A lone tryptophan lies within the binding site of this target, a four-helix bundle protein from the Patescibacteria group. The site combines aromatic and charged side chains on the helices with a loop rich in proline and lysine. Its partner here is a minibinder of 79 residues.

Target sequence: MTYYKKPFTPKKPVRTFRDLEIYQKTIECAVLIAKHIAPALVKLKYPYAEKLADRSLAVPLLVAEAHSLRFADFALGVGYLEKAMASANKMVVYLEHAKGLYGAKLDAGLVDDIIGRYVLSRTKMFHLEKSWKRFRAEYADEAKGKGKGGFTY

Starting binder sequence: MRKLSEYTLDELRALPTAELRAVILEHAEDSGLDVTAPQYADEPGMTPVQIAARHLAEGMHSEDGDDYDDLFLEAARRD

Here is the predicted structure of the unmutated complex.
């Protein structure tokens, strides 16, 4: 018998992309970058400051697009979620590069916090993709196995 | 009926499937999900408990996500 040490804390059902933690956390990162990190990097003449800021917003945009398509075009929805994961990794690369170049001239604590949020969000995107695939496979096998009156979309 | 939030994972795993389904359904409805609305069904013919389980699982993509997915997939299985 396995004993779990922490109580089960159920979440509310996801109704729109705005309910997804990966959306909420990455839009917060985009805001923090636009307010604090990107302006500092522009002053330091970091050549990729604009690309860094643009990519930070691309992450939650890709999450929203993935969630919007998950029923109508599952493969495309998963593809956008995978692009969101890749974009989160790119944010880590930009932020580590900027930190390596400028060190104490940046708010290193904020940069490290944002890096951690992208790393965690990328892991959560992977788990969401896994969950989407498990549920899709369950219903696809069920419909195929019944064969009668089934609807496929 | 005992609320979903009042169980541990071990207790939920021990529930008969019918009771697990009832607890999950109640939680989704109490949380404001209209489990009969067509816009929440991935496929035609999804039952209210299948809708509830799917949409709750989307919120549970955390460090314990696999354990929760297993629970919600069991609740969502066709009878």
């Amino acid at each position: 018998m396995t004993y779990y040490k922490k109580p089960f804390t159920p979440k509310k059902p996801v109704r729109t992309f705005r309910d997804l933690e990966i959306y909420q956390k990455t839009i917060e990162c985009a805001v923090l970058i636009a307010k604090h990190i990107a302006p500092a990097l522009v002053k330091l003449k970091y050549p990729y400051a604009e690309k860094l800021a643009d990519r930070s917003l691309a992450v939650p945009l890709l999450v929203a697009e993935a969630h919007s398509l998950r029923f109508a075009d599952f493969a495309l929805g998963v593809g956008y979620l995978e692009k969101a994961m890749a974009s989160a990794n790119k944010m880590v690369v930009y932020l580590e590069h900027a930190k390596g170049l400028y060190g104490a001239k940046l708010d290193a604590g904020l940069v490290d916090d944002i890096i951690g949020r992208y790393v965690l969000s990328r892991t959560k995107m992977f788990h969401l993709e896994k969950s989407w695939k498990r549920f899709r496979a369950e219903y696809a096998d069920e419909a195929k196995g019944k064969g009668k009156g089934g609807f496929t979309y | 009926m005992r609320k979903l939030s009042e169980y541990t994972l071990d207790e939920l795993r021990a529930l008969p499937t019918a009771e697990l389904r009832a607890v999950i359904l109640e939680h989704a409805e109490d949380s404001g999900l209209d489990v009969t609305a067509p816009q929440y069904a991935d496929e035609p013919g999804m039952t209210p408990v299948q809708i509830a389980a799917r949409h709750l699982a989307e919120g549970m993509h955390s460090e314990d996500g696999d354990d929760y997915d297993d629970l919600f997939l069991e609740a969502a299985r066709r009878d």

Every structure and outcome described here is computed, and none rests on a binding measurement. Each candidate is made from the incumbent, the best design so far, and is judged against it. Mutations are always in the binder.

The first candidate has tryptophan in place of Leu4 and leucine in place of Glu58. Leu4, in a loop, rests on target Phe8 and Pro10. Glu58, in helix 3, touches target Val14 and Leu128, hydrogen-bonds to His67 and Trp132, and forms a salt bridge with Arg70. Computed binding goes down steeply, and no reliable bound arrangement emerges. Leucine's inability to make the polar bonds is a plausible cause, though the bulky tryptophan may contribute.

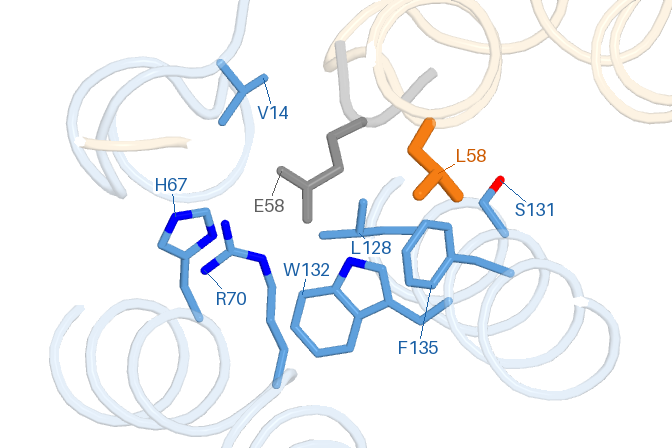
Leucine in place of Glu58, with the old side chain gray, the new one orange, and target residues including His67, Arg70 and Trp132 blue. Each close-up shows one of several predicted models, with close polar atoms joined by dashes; the text counts only contacts that most of the models share.

Methionine in place of Leu56 alters a helix 3 residue that lies against target Pro13. The candidate scores level with the incumbent and is set aside. Methionine keeps the proline contact, which suggests that either hydrophobic side chain can cover this ring.

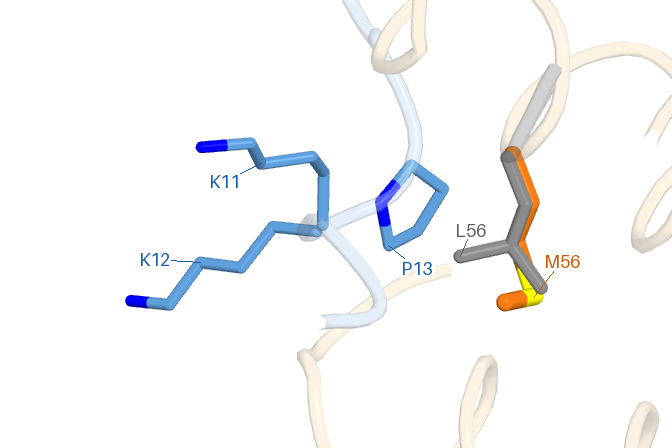
Methionine in place of Leu56, beside target Lys11, Lys12 and Pro13.

Serine in place of Glu58 changes only the binder's partner for target His67, Arg70 and Trp132. Predicted affinity decreases sharply, and the complex cannot be modelled with confidence. Polarity alone is apparently insufficient, since serine has a hydroxyl but lacks both the reach and the charge of glutamate.

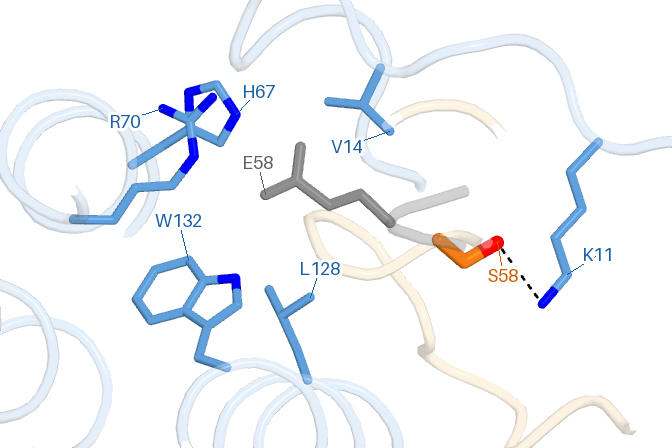
Serine in place of Glu58, with target Val14, His67, Arg70 and Trp132.

Tyrosine in place of Glu58, at the same polar cluster, comes with threonine in place of Leu73, a helix 4 residue touching target Arg134, Phe135 and Glu138. The pair scores below the incumbent. Its placement on the target is uncertain, so the missing charge and the reduced hydrophobic surface remain only possible explanations.

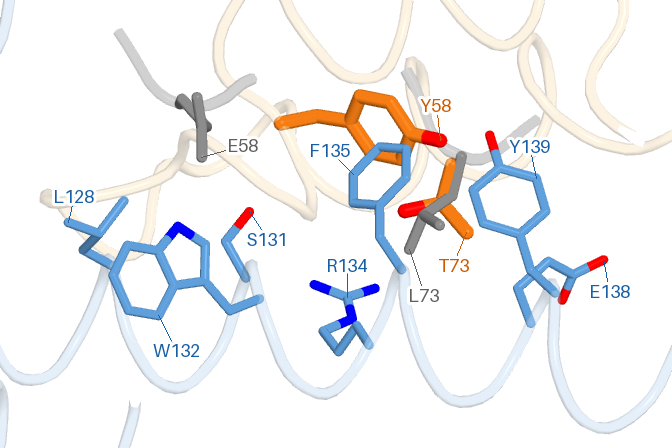
Tyrosine in place of Glu58 and threonine in place of Leu73, laid onto the earlier design's pose near target Trp132, Arg134, Phe135 and Glu138.

The next candidate carries asparagine in place of Ser31, which meets target Pro13 from helix 2, and phenylalanine in place of Tyr40, a loop residue lying along target Arg15. Computed binding is essentially unchanged, and the starting design stays. Asn31 retains the proline contact, while Phe40 leaves the arginine and only grazes target Phe71. Other binder contacts shift around that ring, with no evident net benefit.

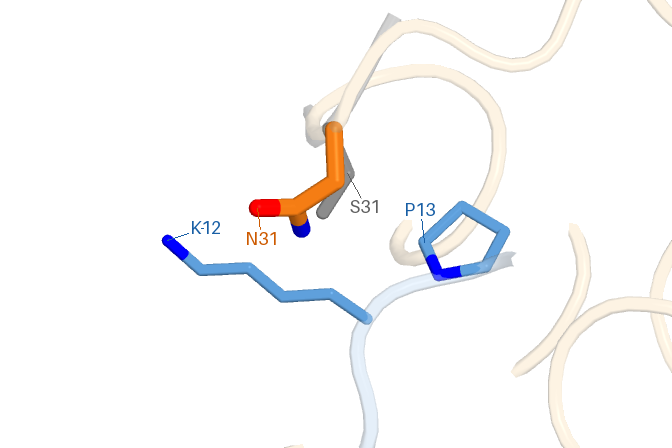
Asparagine in place of Ser31, next to target Lys12 and Pro13.

Tyrosine in place of Ala76 enlarges a helix 4 residue that scarcely reaches target Phe135 and Tyr139. Predicted affinity increases greatly, and this candidate becomes the incumbent. Tyr76 lies against both rings and target Glu138, while binder Pro44 and Arg78 gain backbone hydrogen bonds to target Tyr139 and Glu142, respectively. The large ring probably covers aromatic surface that a methyl group leaves open.

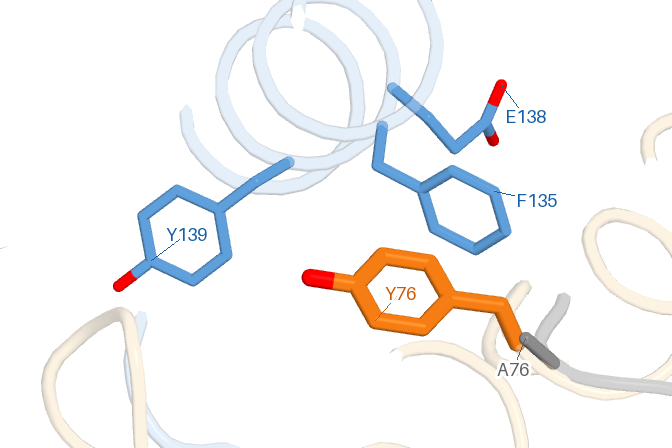
Tyrosine in place of Ala76, with target Phe135, Glu138 and Tyr139.

With Tyr76 carried forward, valine in place of Glu58 puts a short, branched hydrocarbon where the carboxylate bonds to target His67, Arg70 and Trp132. The candidate scores far below the incumbent and yields no dependable model of the complex. The added packing on helix 4 seems unable to make up for those polar bonds.

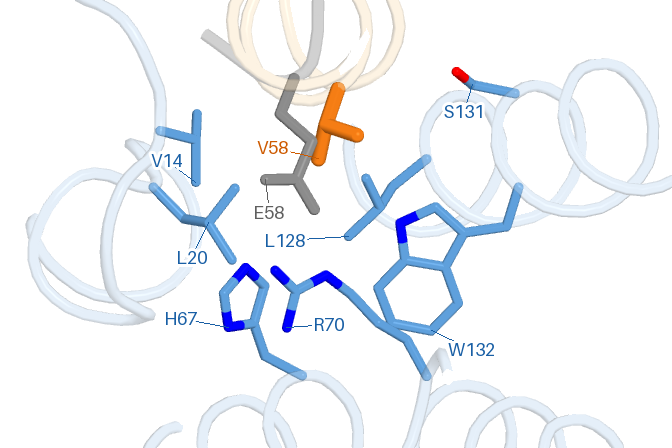
Valine in place of Glu58, with target His67, Arg70, Leu128 and Trp132.

Alanine in place of Asp79 changes the binder's C-terminal residue, which has no persistent contact with the target. Computed binding goes down, so aspartate stays. Alanine finds no lasting partner either, and the contacts do not explain the loss.

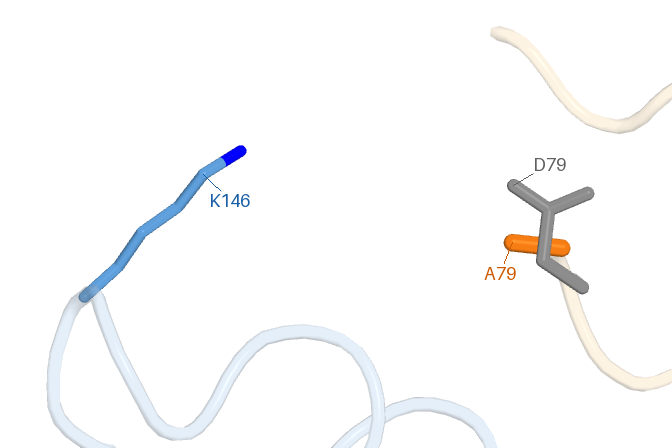
Alanine in place of Asp79, shown with target Lys146.

Alanine in place of Asp42, a loop residue against target Phe71, is paired with phenylalanine in place of Arg54, which leans on target Phe135 from helix 3. Computed binding goes up, and both mutations pass into the new incumbent. Ala42 keeps its contact, while Phe54 meets target Phe71, Trp132 and Phe135. Nonpolar side chains plausibly suit this aromatic patch better than charged ones, although the share of each mutation is unknown.

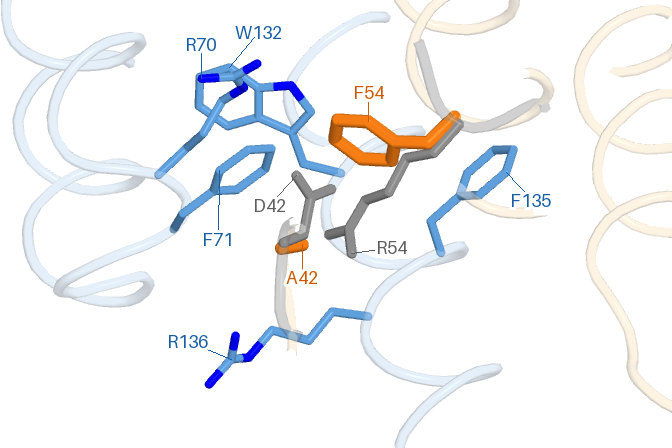
Phenylalanine in place of Arg54 and alanine in place of Asp42, with target Phe71, Trp132 and Phe135.

Helix 4 next receives glutamate in place of Phe72 and threonine in place of Tyr76. The former ring touches target Phe8, and the latter target Phe135, Glu138 and Tyr139. Predicted affinity decreases by a wide margin. Glu72 has no stable target contact, and Thr76 merely brushes target Tyr139 and Glu142. Lost aromatic packing at either position, or both, is the likely cause.

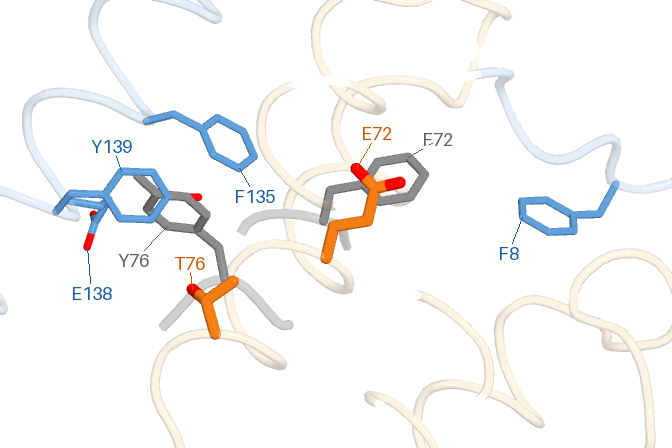
Threonine in place of Tyr76 and glutamate in place of Phe72, with target Phe8, Phe135, Glu138 and Tyr139.

Another candidate combines alanine in place of Asp64, a loop residue with no regular target partner in the incumbent, and tyrosine in place of Phe72, the neighbour of target Phe8. It scores above the incumbent and replaces it. Ala64 now touches target His127, Tyr72 preserves the ring contact, and binder His61 gains a hydrogen bond to the backbone of target Glu21. Removing an unpaired charge may let the loop settle closer, but the two mutations cannot be credited separately.

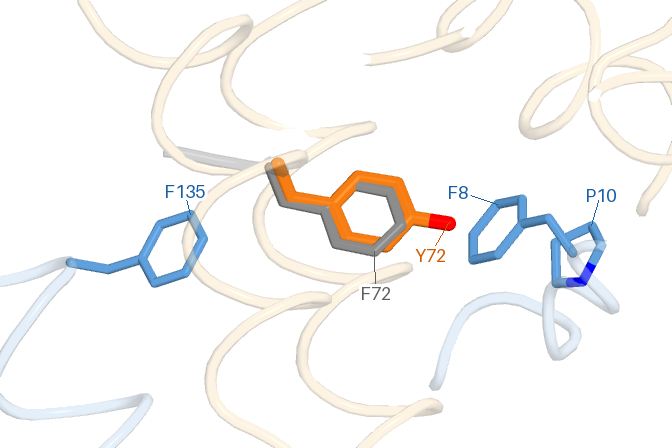
Tyrosine in place of Phe72, with target Phe8, Pro10 and Phe135.

Alanine in place of Leu71 shortens a helix 4 contact with target Phe8. It comes with lysine in place of Arg78, a tail residue that holds target Glu142 through a salt bridge and a backbone hydrogen bond. Predicted affinity holds steady, and neither mutation is kept. Ala71 loses its contact and Lys78 simply rests against the glutamate, so the original interactions appear to add little.

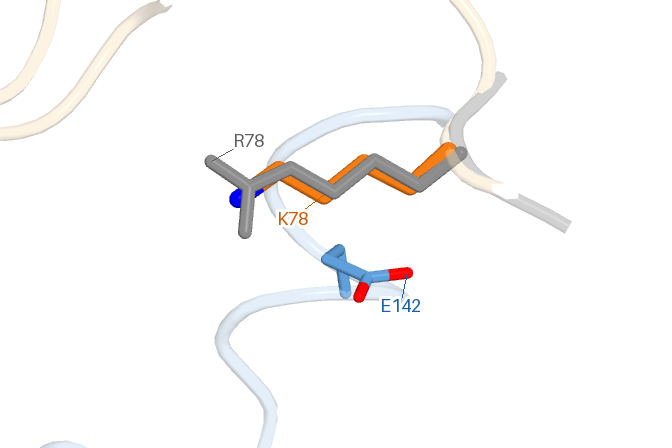
Lysine in place of Arg78, beside target Glu142.

Methionine in place of Asp10 changes a helix 1 position without a consistent target contact. Computed binding stays about the same, and the incumbent stands. Met10 reaches target Tyr4 and binder Thr8 meets target Lys6, but contacts so near the target's chain end may be too mobile to matter.

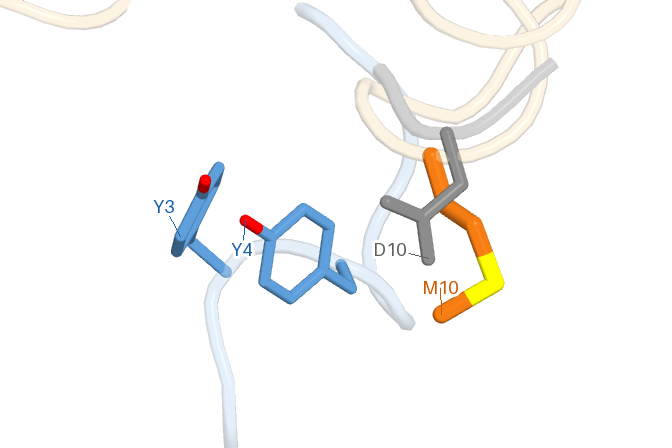
Methionine in place of Asp10, near target Tyr3 and Tyr4.

Arginine in place of His27 is combined with leucine in place of Tyr76. His27, in helix 2, rests on target Pro10 and hydrogen-bonds to the backbone of Lys11, while Tyr76 spans target Phe135, Glu138 and Tyr139. The result scores far below the incumbent. Arg27 bonds to the backbone of target Pro10 instead, and Leu76 retains only target Phe135. Leucine seems a poor substitute for the broad ring, though the altered loop contact could also be costly.

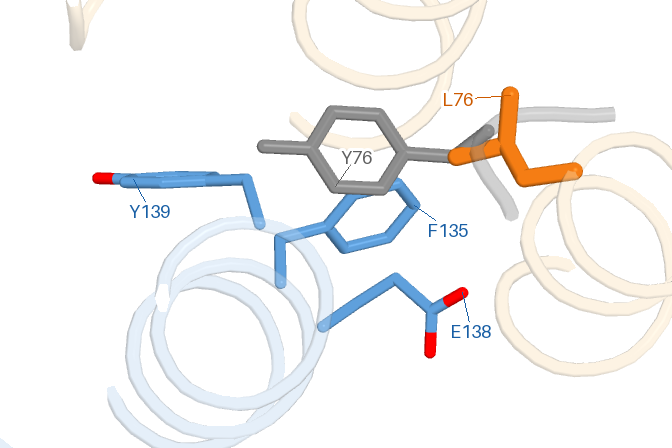
Leucine in place of Tyr76, with target Phe135, Glu138 and Tyr139.

Phenylalanine in place of Thr8, a loop residue that just skims target Phe8, accompanies isoleucine in place of His27, the partner of target Pro10 and Lys11. Predicted affinity decreases. The new ring lies along target Lys5, Lys6 and Pro7, but Ile27 shifts to target Phe8, and binder Leu4 and Ser5 also let go of target Pro10. Isoleucine cannot supply histidine's side-chain hydrogen bond, and the new packing may not repay these losses.

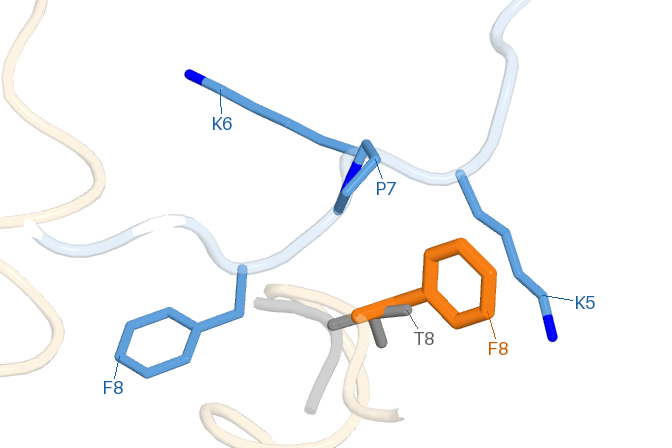
Phenylalanine in place of Thr8, alongside target Lys5, Lys6, Pro7 and Phe8.

Glutamate in place of Gly59 adds a side chain where helix 3 lightly touches target Lys11, Lys12 and Val14. With it comes asparagine in place of Asp69, which hydrogen-bonds to target Ser131 from helix 4. Computed binding goes down heavily. Glu59 contacts target Lys11 but sits near the negative charge of target Glu21, and Asn69 loses the serine bond. Repulsion and the missing bond could each contribute.

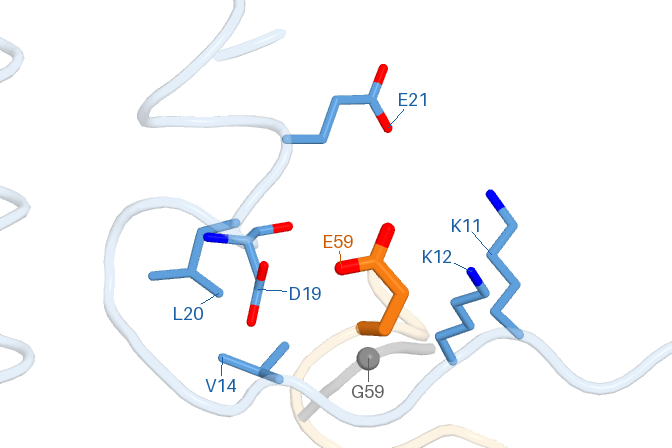
Glutamate in place of Gly59, with target Lys11, Val14, Asp19 and Glu21.

Glutamine in place of Tyr40 exchanges the ring beside target Arg15 for a flexible amide. The candidate scores on a par with the incumbent and is not retained. Gln40 hydrogen-bonds to that arginine's backbone, apparently an even trade for the lost packing.

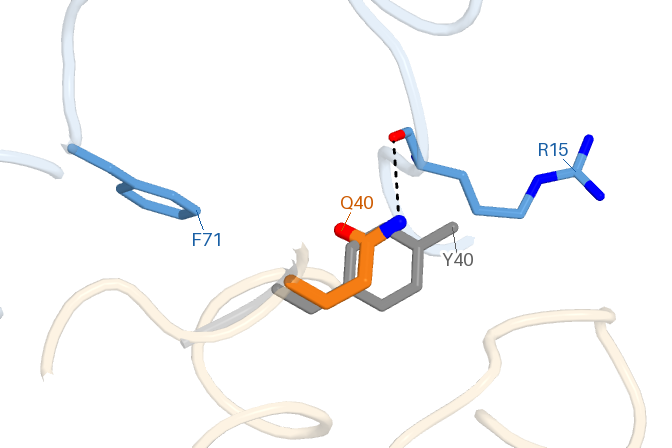
Glutamine in place of Tyr40, with target Arg15 and Phe71.

Tryptophan in place of Ala53 enlarges a helix 3 residue in marginal contact with target Phe135. Predicted affinity decreases greatly. The indole engages that ring no better, while binder Tyr40, Ala42 and His61 lose target Arg15, Phe71 and Leu20, respectively. The bulk probably disturbs neighbouring packing without finding a pocket of its own.

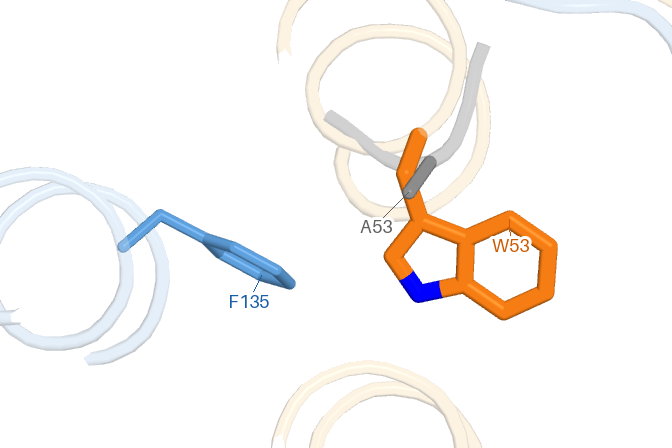
Tryptophan in place of Ala53, near target Phe135.

Asparagine in place of Ser62 comes with valine in place of Leu73. Ser62, in helix 3, touches target Glu21 and bonds through its backbone to target Lys124, while Leu73 lies on target Arg134, Phe135 and Glu138. This candidate scores below the incumbent. Both positions keep their partners, and Asn62 adds hydrogen bonds to the backbone of target Asp19 and Glu21, but binder His61 loses target Leu20 and Glu21. Asparagine may displace the histidine, or the shorter valine may fit less snugly.

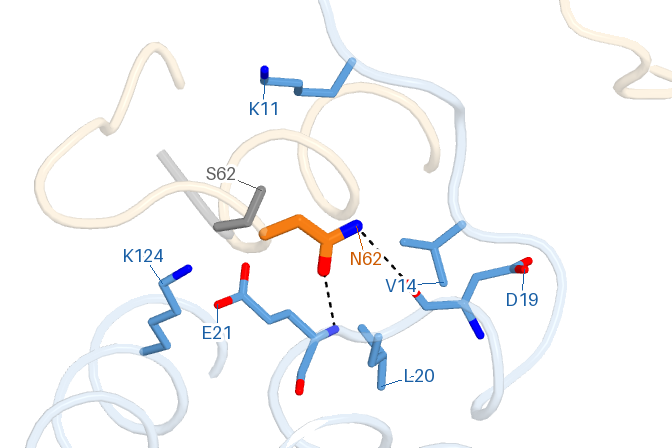
Asparagine in place of Ser62, with target Asp19, Leu20, Glu21 and Lys124.

The best design overall has alanine in place of Asp42 and of Asp64, phenylalanine in place of Arg54, and tyrosine in place of Phe72 and of Ala76. It scores far above the start, and its interface is predicted with confidence.

Final binder sequence: MRKLSEYTLDELRALPTAELRAVILEHAEDSGLDVTAPQYAAEPGMTPVQIAAFHLAEGMHSEAGDDYDDLYLEAYRRD

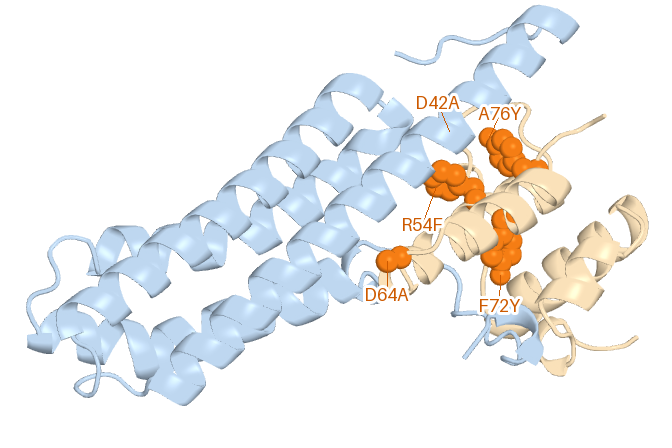
The whole final complex, with the target pale blue, the binder pale orange, and the side chains that differ from the start as orange spheres.

The predictions favor a binder that joins a charged anchor to broad aromatic packing. The anchor is glutamate at binder position 58, reaching target Arg70 and Trp132, and none of the replacements tried serves as well. The clearest gain comes from tyrosine at 76, laid across target Phe135, Glu138 and Tyr139. Paired mutations also support phenylalanine at 54 with alanine at 42, around target Phe71, and tyrosine at 72 with alanine at 64, against target Phe8 and His127.

The predictions also favor keeping binder His27 on the target's proline-rich loop, Gly59 and Ser62 small, Asp69 bonded to target Ser131, and Leu73 against target Phe135, although this evidence likewise comes from pairs. Binder Asp79, which forms a salt bridge with target Lys146 in the final model, is preferred to alanine. Binder positions 10, 31, 40, 56, 71 and 78 tolerate the mutations tried. The changes to avoid are removing the carboxylate at 58, shrinking the ring at 76, crowding position 53 and, probably, placing a negative charge beside target Glu21.